Client: What surface does this minibinder cover? The target is a DUF2520 domain-containing protein from Bacillota.

Target: MKAGFIGAGKVGFSIGKHLTAHGTEVSGYYSRTPESSRQAAEFTGSRQYMSLKQIAEDSDILFLSVCDSAIAPVWEQLKKLPLQNKLICHFSGVLSSGIFSDIERVHAYGYSVHPLFAFSDRYESYRHLADAFFTIEGNPEQIHSIEKIFNSCGNHTAVISSEAKVRYHAAAAVASNLYVGLAFLAEEMLQDCGFSPEAAHEALAPLIRGNAENIVSSGPVQALTGPVERNDTDTAAAHLSCLTGQEREIYRLLSLKVLQAAQQRHPDRDYREMKGVLQ

Starting binder: MKIKRFEAWFINKNGEEILLGIIELYIDDETGYIVKIIFISLEGKVFEYTLTPIERKNMTLDDAFDIVSEKVYSDPELSSIFGPNALVEVREIN

Consultant: It covers a glycine-rich loop, neighbouring loops and parts of several helices, a largely polar surface with exposed backbone. The structures are computed, and every change in binding is a prediction rather than a measurement. Each variant edits the incumbent, the best binder so far, and is compared with it.

Client: What does D66E/L87A do?

Consultant: Predicted binding is about the same, so the start stays. In the binder's second helix, E66 keeps the aspartate's contact with target C67 but loses its salt bridge to R32. Binder position 87, on the fifth strand, hardly reaches the target either way.

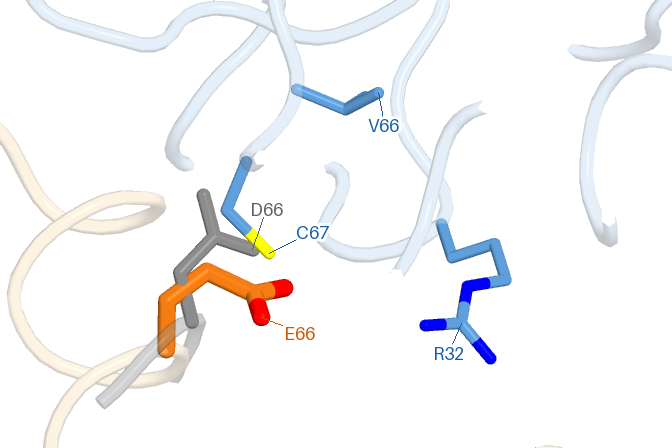
D66E beside target R32, V66 and C67, with the old side chain gray, the new one orange and target residues blue. Dashes in these pictures mark polar contacts in a single prediction; only those that persist from model to model count as bonds in the text.

Client: And K57Y/D62E?

Consultant: It is predicted to bind far worse, with no reliable placement on the target. Binder K57, in the first helix, only grazes the surface, whereas D62, in the second, hydrogen-bonds to target S31, T33, S36 and the A8 backbone. Glutamate may be too long for that niche, though neither edit is isolated.

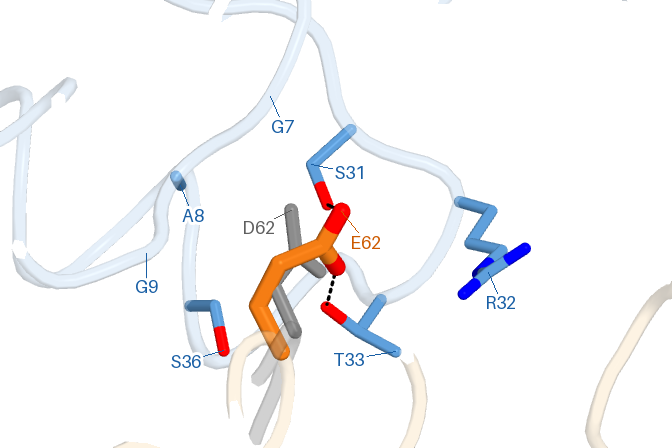
D62E with target A8, S31, T33 and S36.

Client: What about D63T?

Consultant: This variant is predicted to bind far worse, and its position is uncertain. Binder D63 lies against target G9 and K10, hydrogen-bonding to the K10 backbone. Neutral, branched threonine probably cannot replace a carboxylate there.

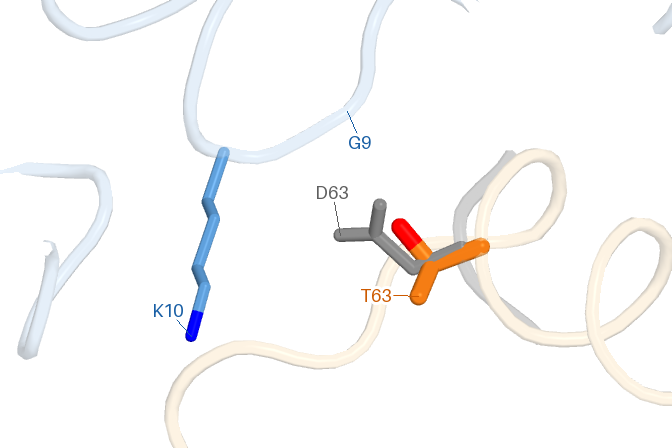
D63T beside target G9 and K10.

Client: How does V90E fare?

Consultant: It is predicted to bind far better and becomes the incumbent. On the fifth strand, valine only brushes target R32 and T33; glutamate rests against R32 and forms a salt bridge, the likely source of the gain. Binder E70 also gains hydrogen bonds to target D68 and S69.

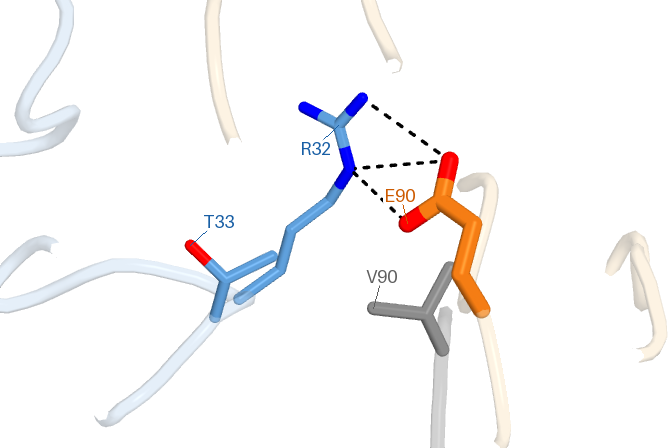
V90E beside target R32 and T33.

Client: With E90 carried forward, what does L87K do?

Consultant: Predicted binding is far worse. Binder L87 now sits against target P73, V74 and Q77, while lysine keeps only Q77. Binder E70 also loses its bonds to the target backbone, although binder K4 gains a salt bridge to target E35.

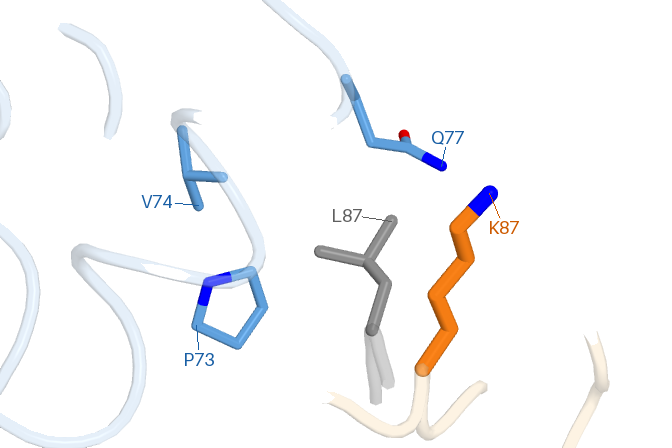
L87K with target P73, V74 and Q77.

Client: And L87M?

Consultant: It is predicted to bind about equally well, so leucine stays. Methionine also keeps only target Q77, which suggests that lysine's penalty comes from its charge or the accompanying shifts, more than from losing P73 and V74.

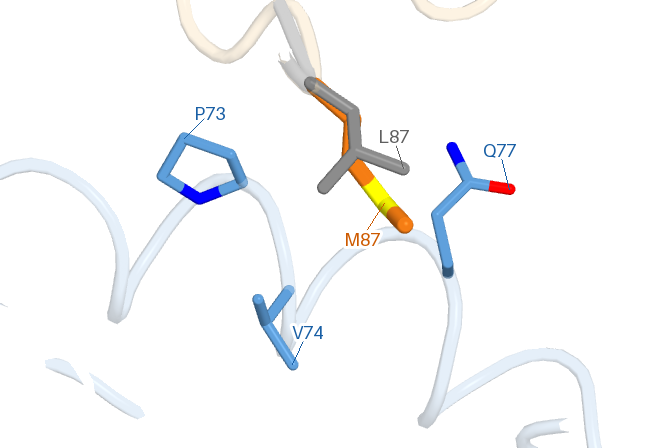
L87M with target P73, V74 and Q77.

Client: What happens with N58S/N85F?

Consultant: The variant is predicted to bind far worse, and no dependable complex emerges. In the first helix, binder N58 hydrogen-bonds to the backbone of target F119, D121 and R122, which serine may be too short to reach. Binder loop residue N85 contacts target E76, so phenylalanine could share the blame.

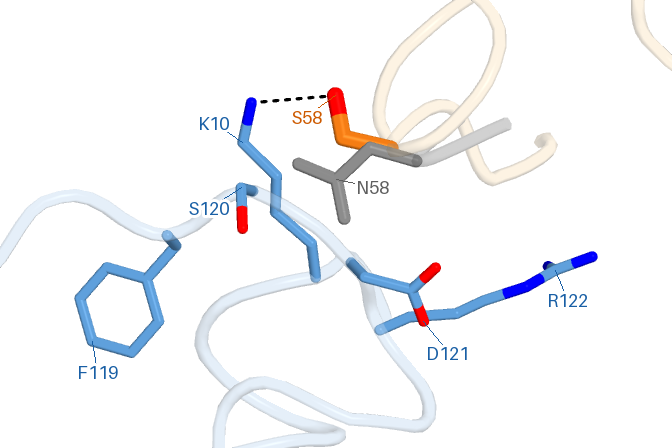
N58S beside target K10 and F119 through R122.

Client: How about D62Y/E70K?

Consultant: Binding is predicted to be far worse, without a trustworthy arrangement. Tyrosine probably overfills the polar niche of binder D62. Farther along that helix, lysine cannot accept the hydrogen bonds that E70 makes with target D68 and S69. Either edit could be responsible.

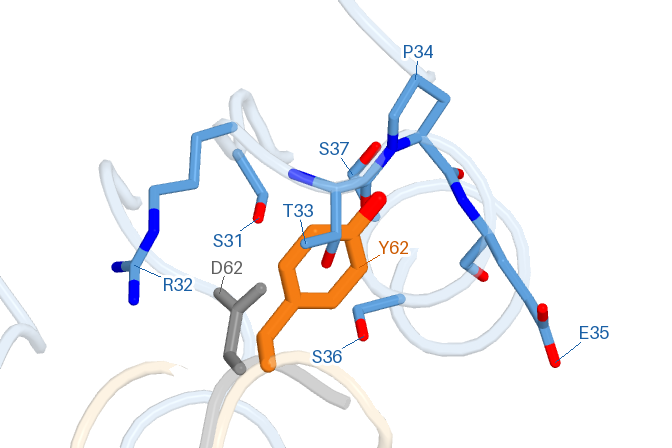
D62Y laid onto the earlier design's pose, with target S31 through S37.

Client: And K57L/E70F?

Consultant: This pair is also predicted to bind far worse, with no settled placement. Binder K57 scarcely meets target D121, so losing the hydrogen bonds of binder E70 is the more obvious explanation, but the effects are not separated here.

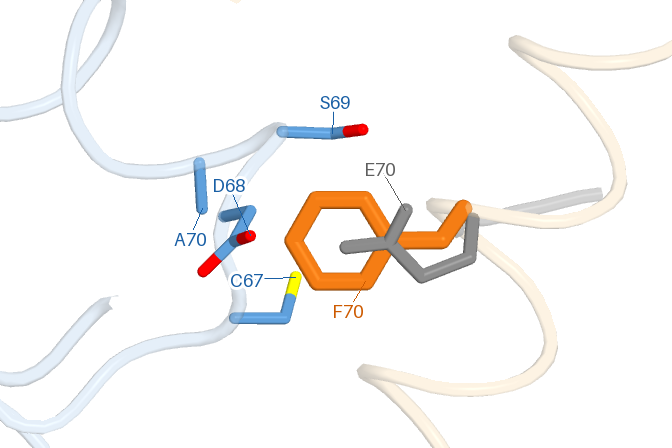
E70F laid onto the earlier design's pose, with target C67 through A70.

Client: What does L61K/V88W give?

Consultant: A variant predicted to bind far worse, whose contacts cannot be assigned. Binder L61, in the second helix, leans on target T33 and E35, and binder strand residue V88 on target R32. Added charge or tryptophan's bulk might disturb that fit.

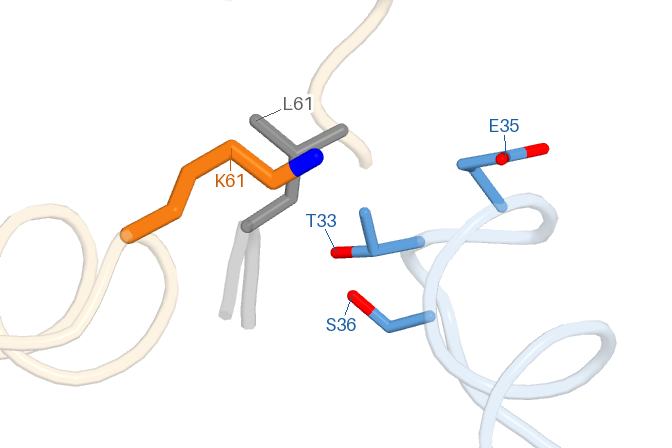
L61K with target T33, E35 and S36.

Client: What about K57N/V88I?

Consultant: It is predicted to bind worse. Binder position 57 remains peripheral, while isoleucine loosens valine's contact with target R32, and binder L87 loses target V74. The larger side chain may shift the strand, though asparagine could contribute.

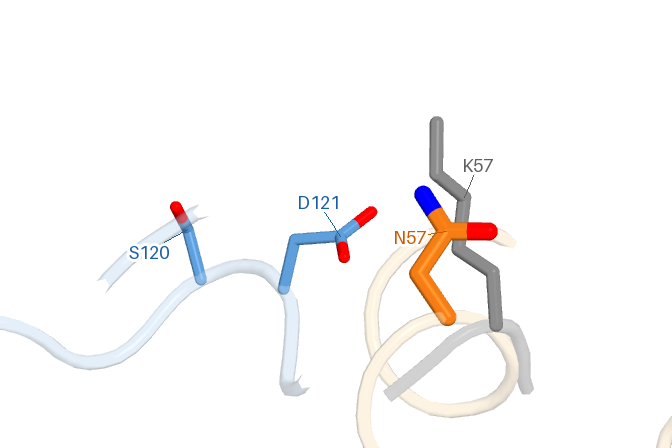
K57N near target S120 and D121.

Client: And K4R/M59W?

Consultant: This variant is predicted to bind better, and both edits join E90 in the incumbent. On the first strand, R4 forms a salt bridge to target E35, where lysine has no lasting contact. In the loop between the helices, W59 keeps methionine's backbone hydrogen bond to target R122 and also lies against K10. Either addition could help, as could the new contacts of binder I54 and K57 with target S120 through R122, although binder N58 and T60 shed some.

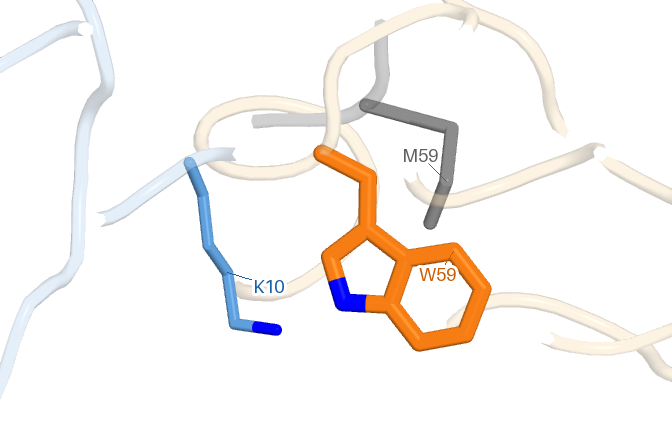
M59W beside target K10.

Client: How does L61P compare?

Consultant: Predicted binding is worse. Proline trades leucine's contacts with target T33 and E35 for S36, and binder D66 loses a hydrogen bond to the target C67 backbone. The short, rigid ring may alter how the helix sits.

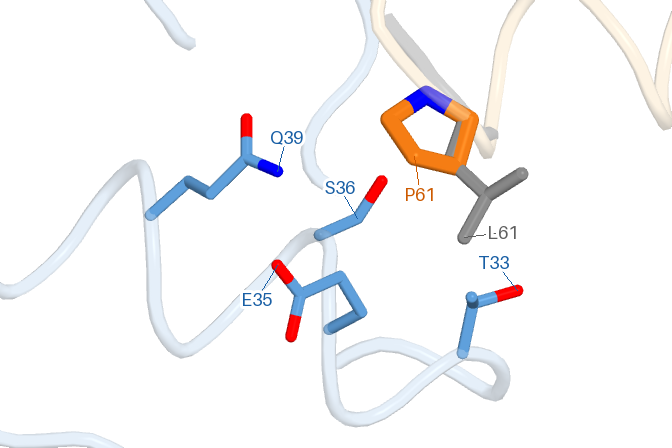
L61P with target T33, E35, S36 and Q39.

Client: What about W59T/V88L?

Consultant: It is predicted to bind worse. Threonine retains the backbone bond to target R122 but not the contact with K10, and binder D63 loses its salt bridge to that lysine. Leucine gives up valine's backbone bond to target R32. Both edits plausibly cost something.

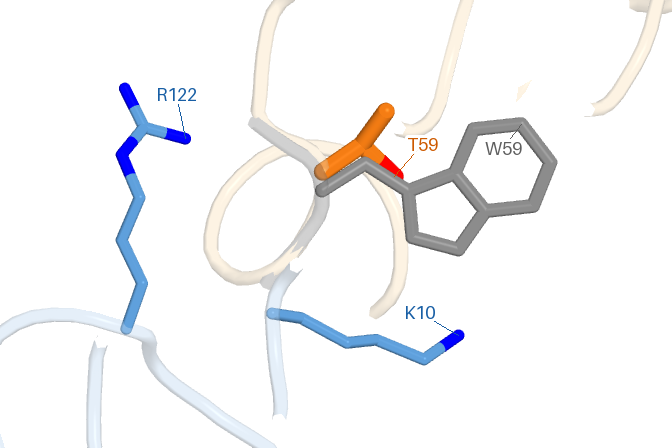
W59T beside target K10 and R122.

Client: And W59T/E90V?

Consultant: Again, binding is predicted to be worse. Target K10 loses the same partners, and restoring valine removes the salt bridge from binder position 90 to target R32. That fits the earlier gain from V90E, without showing each edit's share.

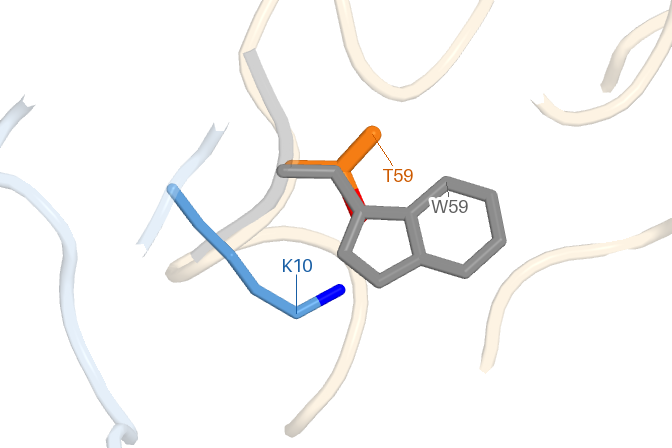
W59T beside target K10.

Client: What does E70F do alone?

Consultant: It is predicted to bind worse. In this incumbent, E70 touches target C67; phenylalanine makes no persistent contact, and binder D66 loses its hydrogen bond to C67. An aromatic ring seems poorly suited to this polar edge.

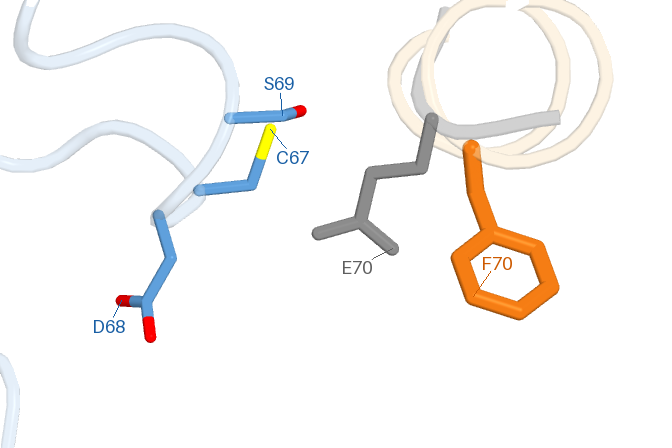
E70F near target C67, D68 and S69.

Client: Which design ranks highest overall?

Consultant: K4R/M59W/V90E, which has a confidently modelled interface and is predicted to bind far better than the start.

Its sequence: MKIRRFEAWFINKNGEEILLGIIELYIDDETGYIVKIIFISLEGKVFEYTLTPIERKNWTLDDAFDIVSEKVYSDPELSSIFGPNALVEEREIN

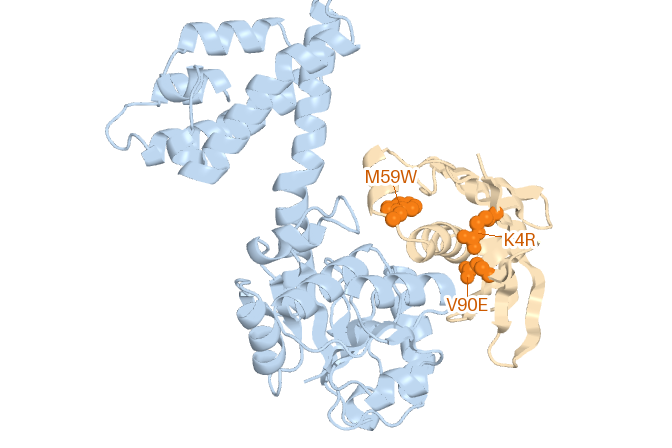
The whole final complex, with the target pale blue, the binder pale orange and the K4R/M59W/V90E side chains as orange spheres.

Client: So what does this target want from a binder?

Consultant: The predictions favor short polar side chains at the centre: binder D62 for the hydroxyls of target S31, T33 and S36, binder D63 for target K10, and binder N58 for the target backbone around F119.

Around these they favor complementary charges, most clearly binder E90 opposite target R32. Binder R4 facing target E35 and a broad aromatic W59 against target K10 are supported as a pair. They also favor keeping the binder's hydrophobic L61 and V88 and its acidic E70.

Within the binder, they argue against threonine at 63, proline at 61, phenylalanine at 70 and lysine at 87, where other nonpolar residues are tolerated. Enlarging 62 or 88, or shortening 58, also looks unfavorable, though that evidence comes only from paired edits.